# A nanobody against the FKBP-type domain of trigger factor

A tyrosine on a surface loop of the target stands between a cluster of phenylalanines and a run of polar side chains, joining the hydrophobic and hydrophilic parts of the site. The target is the FKBP-type PPIase domain of trigger factor from Pseudomonas fluorescens, and the binder is a nanobody. All structures and binding effects described here are computed rather than measured, and they may be mistaken.

Target sequence: EDQLNIDFVGKVDGEAFAGGSAKGTQLVLGSNRMIPGFEDGLVGAKAGEERVLNLEFPADYQNLDLAGKAAEFTVTVNSVSEPKLP

Starting nanobody: QVQLVESGGGLVQPGGSLRLSCVASGFTFDSDPDIRMGWFRQAPGKEREGLSIINTNGGEYTSYSDSVKGRFTISRDNAKNTVYLQMNSLKPEDTAVYYCVAFDAFSVGLDKYWGQGTQVTVSS

Predicted structure:
């Protein structure tokens, strides 16, 4: 499972929203920490790559302002590394 | 470690009122600006349903699902690290286990903390 460092910008109905953007986020693919499809959309990505993901927040998402909404994420992969085991 | 403890559930007649409390530990309201609190419920045989959310820092921001808007009110007491759900005009369909939730509102992740739940039963 690769560990990625990413930047991303999310939009709902074409507008950026609070909490939908981040820089320097560490993400281990397969960790299931992100909304469905986010991690799958980054499988095989390499450093410097940009990907556009068209995803949907779960209907039971904890943030009611986003639940069930479609979102487009533009993700920039800053680095890719293998997770180190202790 | 974040922990959430609900209380205040019980049996109430239709049309009645009940106030739920959720005491949070492992973080402090006002000092963790990205954390919001909320309430969910799950009725027997149904999917978990989001009811309300509230911020824990700064001016009060709340949001409600259409199913409870106008009947339920979320509030907080930051000195007690506690959120409340005031439930008025209760109906039999409000019968469910009610869960307190804490989550990072400035993330698109799935990470969240649940309480263990408190049963609310609305019946004659």
């Amino acid at each position: 499972e690769d560990q990625l460092n990413i930047d991303f910008v999310g939009k709902v109905d074409g507008e950026a929203f609070a909490g939908g953007s981040a820089k320097g986020t560490q993400l281990v693919l397969g960790s299931n920490r992100m909304i469905p499809g986010f991690e799958d959309g980054l499988v095989g990505a390499k450093a410097g790559e940009e990907r556009v993901l068209n995803l949907e927040f779960p209907a039971d998402y904890q943030n009611l302002d986003l639940a069930g909404k479609a979102a487009e994420f533009t993700v920039t992969v800053n680095s890719v590394s293998e997770p180190k085991l202790p | 470690q974040v922990q959430l403890v609900e209380s205040g559930g019980g049996l109430v007649q239709p049309g009645g009122s009940l106030r739920l409390s959720c005491v949070a530990s492992g973080f402090t309201f006002d000092s963790d600006p990205d954390i919001r609190m909320g309430w969910f419920r799950q009725a027997p045989g149904k999917e978990r349903e989001g009811l309300s959310i509230i911020n824990t820092n700064g001016g009060e921001y709340t949001s409600y699902s259409d199913s409870v808007k106008g009947r339920f009110t979320i509030s907080r007491d930051n000195a007690k690290n506690t959120v409340y759900l005031q439930m008025n005009s209760l109906k039999p369909e409000d019968t469910a286990v009610y869960y307190c939730v804490a989550f990072d509102a400035f993330s698109v992740g799935l990470d969240k903390y649940w309480g263990q739940g408190t049963q609310v039963t609305v019946s004659s």

That tyrosine, target Y61, hydrogen-bonds to the backbone of the nanobody's CDR3. Within this loop, V108 lies against target F8, F17, F57 and F73, here called the aromatic pocket. Binder L110 covers the rim formed by target R33, M34, I35 and Y61, and binder D111 pairs with R33. CDR1, CDR2 and the framework meet the target's polar loop from Q62 to D65. Each mutant is made from the running best, initially the starting nanobody, and is compared with it.

## The CDR3 tip and its flanks

V108Y is predicted to be very harmful. Valine rests among the phenylalanines of the target's pocket, whereas the tyrosine mutant cannot be placed on the target with confidence. A plausible reading is that the ring is too large for the space and that its hydroxyl is costly to bury.

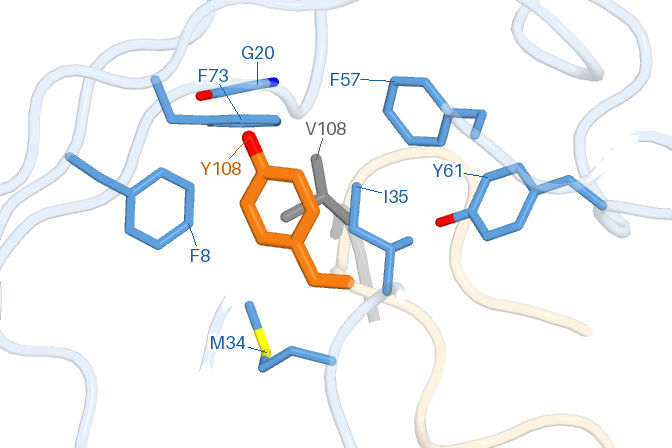
V108Y laid onto the earlier pose, with the old side chain gray, the new one orange and target residues, including F8, F57 and F73, blue. Here and below, any dashes link polar atoms that lie close in one sampled model; only those that persist from model to model count as bonds in the text.

S107N+K112N gives a poorer predicted binder. In the running best, the backbone of S107 hydrogen-bonds to target Y61, and K112 leans on target Q62. No reliable arrangement emerges for the mutant, so the contacts do not reveal which asparagine is responsible.

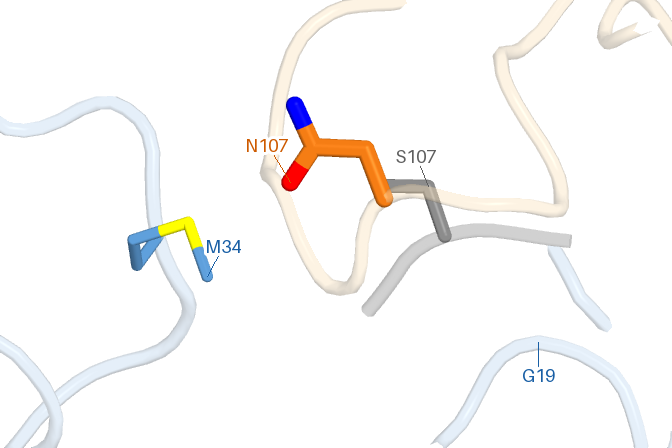
S107N beside target G19 and M34.

S107P+L110F is predicted to destabilize the complex severely. The binding mode becomes uncertain, and with it the bond from residue 107 to target Y61 and the packing of residue 110 on the rim. Proline removes a backbone NH and restricts the loop, while phenylalanine is broader than leucine; either could disturb the fit.

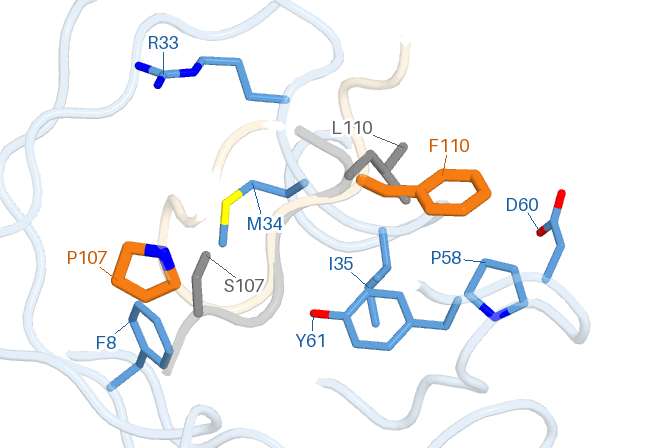
S107P+L110F with target R33, M34, I35 and Y61.

The pair V108Y+L110Q is predicted to be strongly harmful. It exchanges the aliphatic side chains in the pocket and on the rim for more polar ones, leaving no dependable model of the complex. Because V108Y is very damaging alone, the cost of glutamine cannot be separated out.

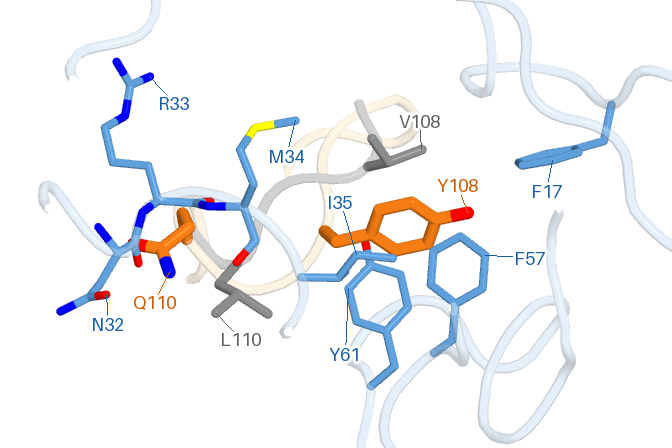
V108Y+L110Q laid onto the earlier pose, near target F17, R33, I35 and F57.

With S107A+V108W, the nanobody is a much poorer predicted binder. Its position on the target is unresolved. Alanine could in principle keep the backbone bond to target Y61, so suspicion falls mainly on tryptophan, which needs far more room in the pocket than valine does.

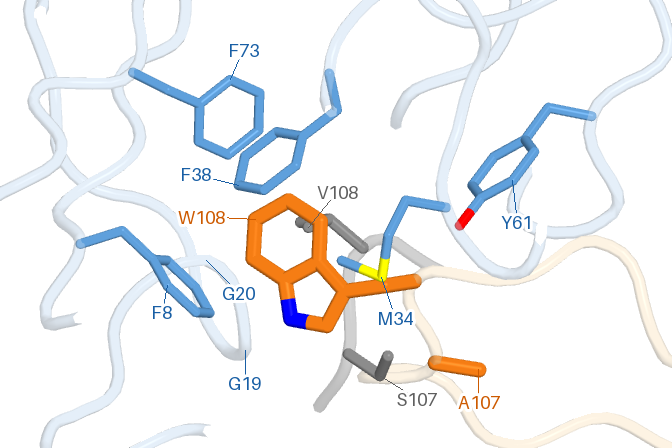
S107A+V108W among target F8, M34, F38, Y61 and F73.

A105H+S107D is predicted to be harmful. Binder A105 only grazes target A18, G19 and N63, and S107 binds through its backbone. Histidine may crowd this edge, or aspartate may bring a charge with no partner, but the modelled complex is too uncertain to decide.

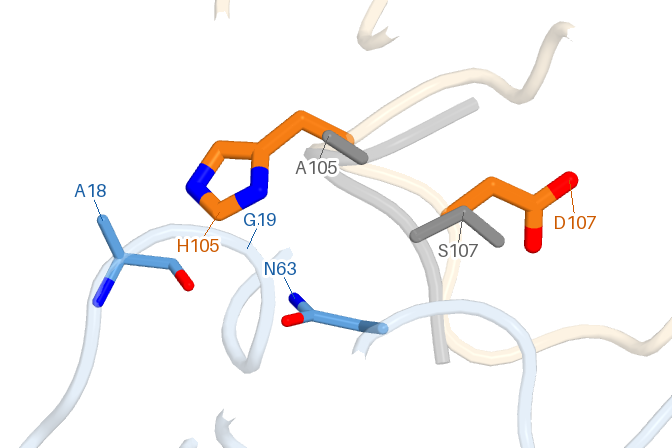
A105H+S107D near target A18, G19 and N63.

Combining V108F+K112W is predicted to destabilize the complex greatly. Neither the pocket contacts of V108 nor the contact of K112 with target Q62 can be traced in the mutant. Phenylalanine lacks tyrosine's hydroxyl, which suggests that ring size itself is a problem at 108, although the tryptophan may share the blame.

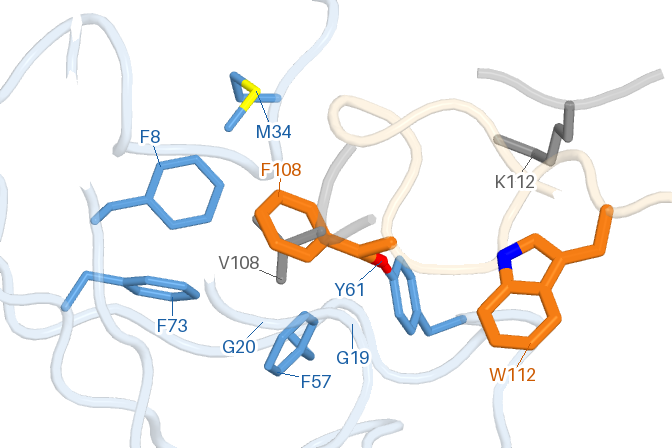
V108F+K112W with target F8, F57, Y61 and F73.

V108M+D111Y makes a far poorer predicted binder. No convincing docked structure is obtained. Methionine is hydrophobic but longer and more flexible than the valine in the pocket, and tyrosine cannot reproduce the salt bridge between D111 and target R33. Both shape and charge may therefore contribute.

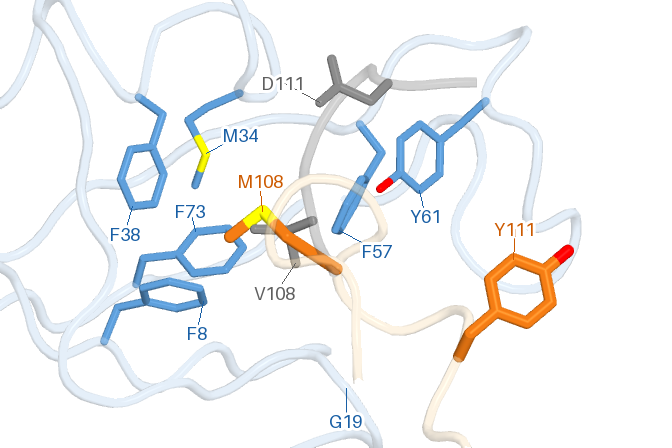
V108M+D111Y with target F8, M34, F38 and F57.

I53L+L110Y is predicted to be very harmful. Binder I53, in CDR2, touches target L64, while L110 both covers the rim and forms a main-chain hydrogen bond with target R33. The mutant has no well-defined placement. Tyrosine is the more drastic chemical change and the likelier cause, though neither replacement is tested alone.

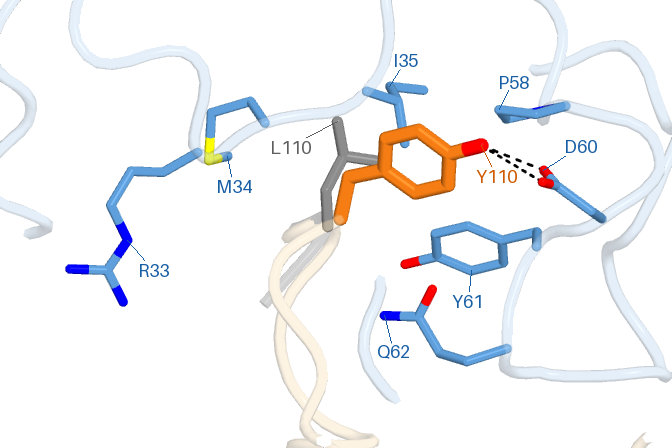
L110Y beside target R33, M34, I35 and Y61.

## The aromatic pocket and its rim

V108I is predicted to stabilize the complex, and it is carried forward in the running best. Isoleucine retains valine's contacts with target F8, F17, F57 and F73, reaches M34 and F38 as well, and gains a main-chain hydrogen bond with I35. The extra carbon appears to fill spare room while preserving the branching next to the backbone. A pocket lined with aromatic rings thus need not favor an aromatic partner.

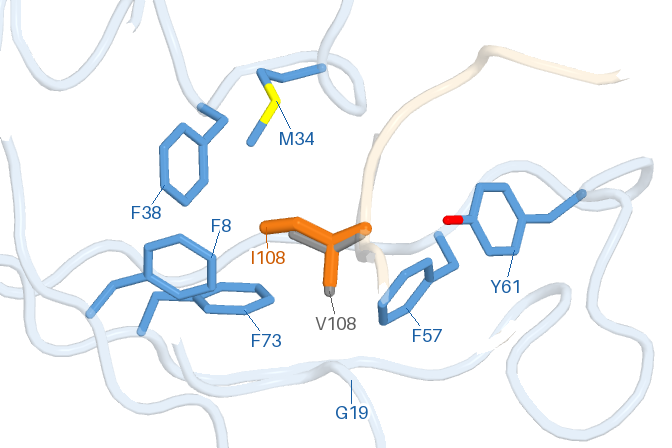
V108I among target F8, M34, F38, F57 and F73.

S107Y+D111E yields a poorer predicted binder. Y107 lies against target M34 but loses the backbone bond to target Y61, and E111 merely brushes R33 and Q62 where aspartate made a salt bridge. Binder I108 also loses contact with target F17. The loop seems to shift, and conserving the negative charge does not preserve the ion pair in this mutant.

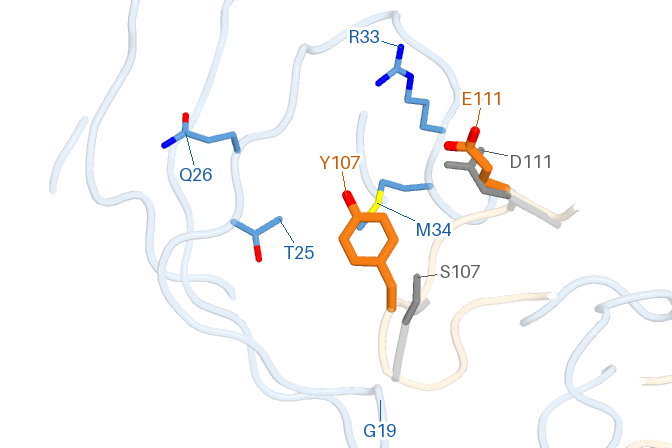
S107Y+D111E near target G19, R33 and M34.

G109S is predicted to be harmless but of no clear benefit, and the running best is unchanged. Serine keeps glycine's backbone bonds to target Y61 and Q62 and adds a hydrogen bond to the backbone of target R33. Binder D111 also gains a backbone bond to Q62. These additions may only repay the cost of taking polar groups out of water.

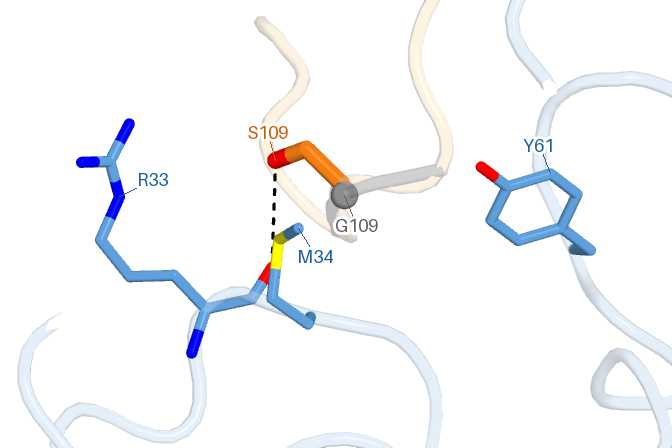
G109S with target R33, M34 and Y61.

L110P+K112G is predicted to destabilize the complex markedly. Leucine's rim packing and lysine's contact with target Q62 give way to an interface that cannot be modelled reliably. Proline may disrupt the main-chain pairing with target R33, and glycine may loosen the end of the loop.

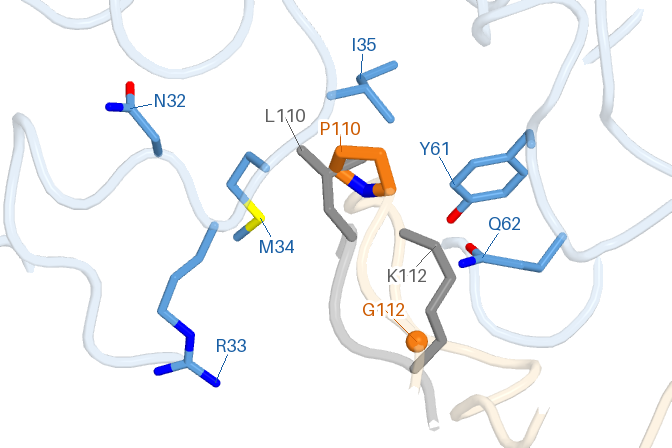
L110P+K112G near target R33, I35, Y61 and Q62.

The mutant L110K+D111W is a much poorer predicted binder. It finds no settled position on the target. Lysine puts a positive charge where leucine lay against target R33, just as tryptophan removes the acid that paired with that arginine, so repulsion may compound the loss of packing.

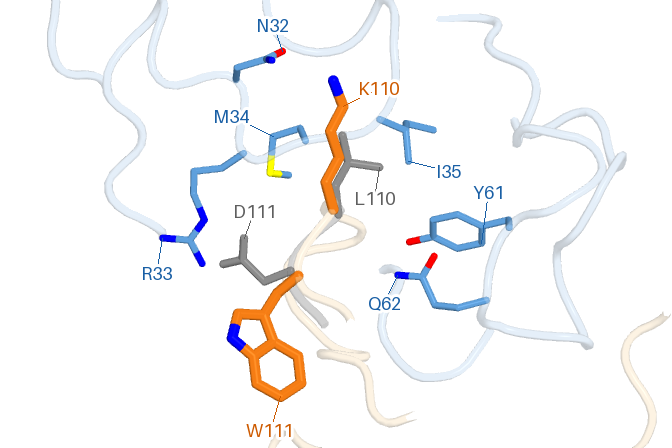
L110K+D111W with target R33, M34, I35 and Q62.

On its own, D111W is predicted to be severely harmful. The salt bridge to target R33 is no longer possible, and the orientation of the nanobody becomes doubtful. This single replacement shows that position 111 is sensitive, although it cannot distinguish lost charge from added bulk. It also leaves the separate effect of L110K unknown.

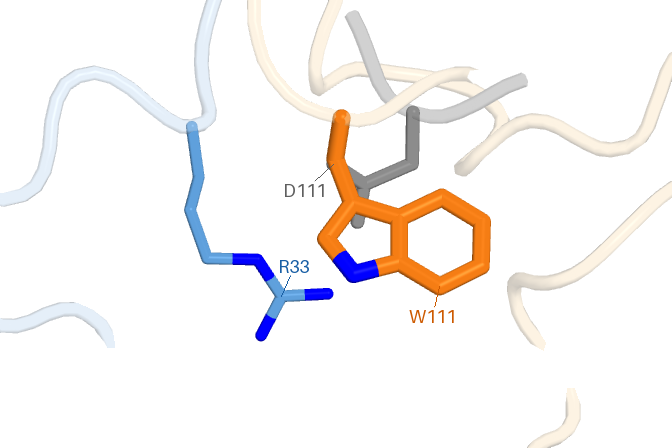
D111W beside target R33.

## The polar loop and the CDR3 backbone

S107T+K112A is predicted to be helpful, and both replacements join V108I in the running best. T107 makes only light contact with target G19 and Y61, without serine's backbone bond in this model. A112 still meets target Q62, and D111 gains a backbone bond to that glutamine. Threonine may stiffen the loop, or alanine may let it settle closer to Q62, but neither can be credited alone.

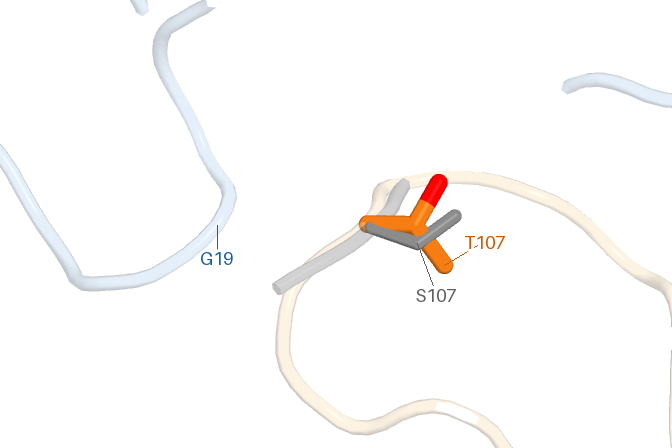
S107T next to target G19.

R36K+F103T produces a far poorer predicted binder. In the running best, R36 of CDR1 forms a salt bridge with target D65, and F103 of CDR3 rests on target Q62 and N63. The mutant's contacts cannot be assigned with confidence. Lysine keeps the charge but lacks arginine's planar hydrogen-bonding group, and threonine offers much less surface than phenylalanine, so either could loosen the hold on this loop.

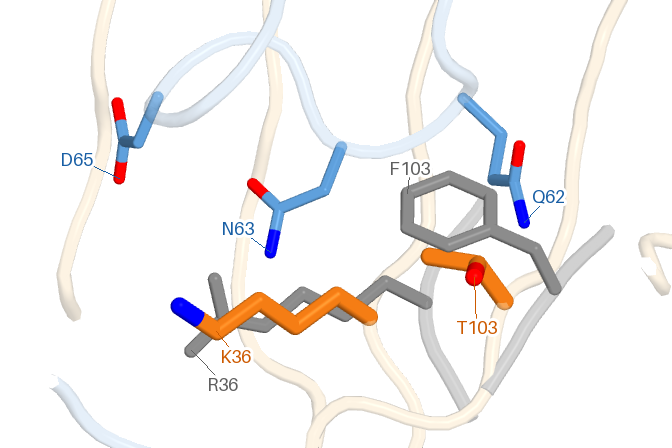
R36K+F103T with target Q62, N63 and D65.

Together, D34H+G109S is predicted to stabilize the complex, and this mutant becomes the running best. S109 again adds a hydrogen bond to the backbone of target R33 while keeping the bonds to target Y61 and Q62. Binder position 34, in CDR1, makes no persistent contact as either aspartate or histidine. Since G109S was neutral earlier, the gain may reflect an indirect effect of histidine or the presence of T107 and A112; the contacts do not settle this.

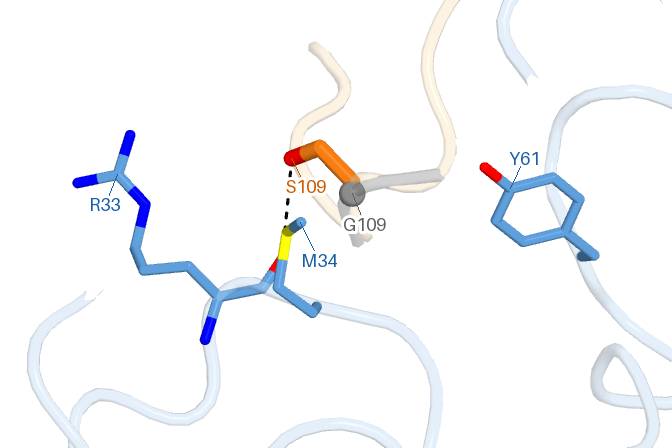
G109S alongside target R33, M34 and Y61.

D111P is predicted to be very harmful. Aspartate here supplies both the salt bridge to target R33 and a backbone bond to target Q62, and no trustworthy complex is modelled with proline. Having neither a carboxylate nor a backbone NH, proline probably forfeits these interactions and may also bend the loop.

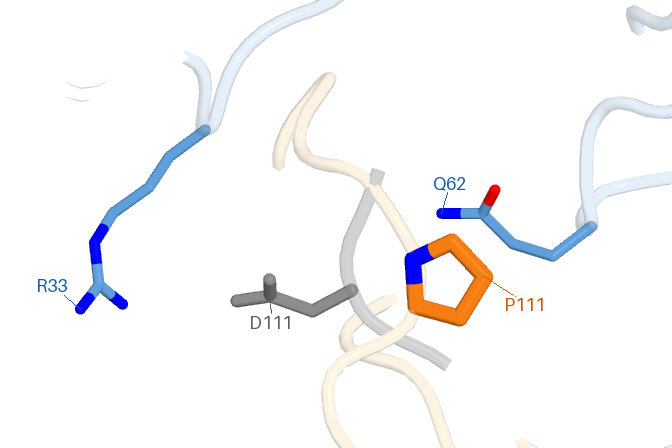
D111P near target R33 and Q62.

## The interface as a whole

The best design overall carries D34H+S107T+V108I+G109S+K112A and is a far better predicted binder than the starting nanobody.

Its sequence is: QVQLVESGGGLVQPGGSLRLSCVASGFTFDSDPHIRMGWFRQAPGKEREGLSIINTNGGEYTSYSDSVKGRFTISRDNAKNTVYLQMNSLKPEDTAVYYCVAFDAFTISLDAYWGQGTQVTVSS

Its interface is modelled with confidence. T107 shows the backbone bond to target Y61 that serine originally made. In the framework, R48 forms a salt bridge with target D60, and F40 lies against target D60 and Q62.

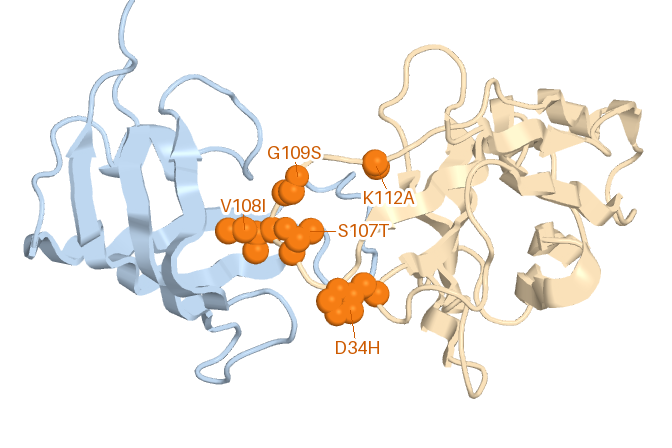
The whole final complex, with the target pale blue, the binder pale orange and side chains that differ from the start as orange spheres.

The predictions favor an interface carried by binder positions 108 to 111. Position 108 calls for a compact, branched aliphatic side chain in the aromatic pocket, with isoleucine preferred to valine. Leucine is favored at 110 on the rim, although its alternatives appear only in double mutants, and aspartate at 111 opposite target R33. Small residues suit the positions around them: threonine at 107 together with alanine at 112, and serine or glycine at 109. Along the target's polar loop, the predictions support keeping binder R36 and F103, which are tested only as a pair.

They disfavor aromatic rings at 108, loss of the aspartate at 111, and proline within the stretch of CDR3 whose backbone bonds to the target. Mutants with bulky or polar side chains at 110 also fare poorly. The favored binder fills the pocket without crowding it and leaves its main chain free to pair with target R33, I35, Y61 and Q62.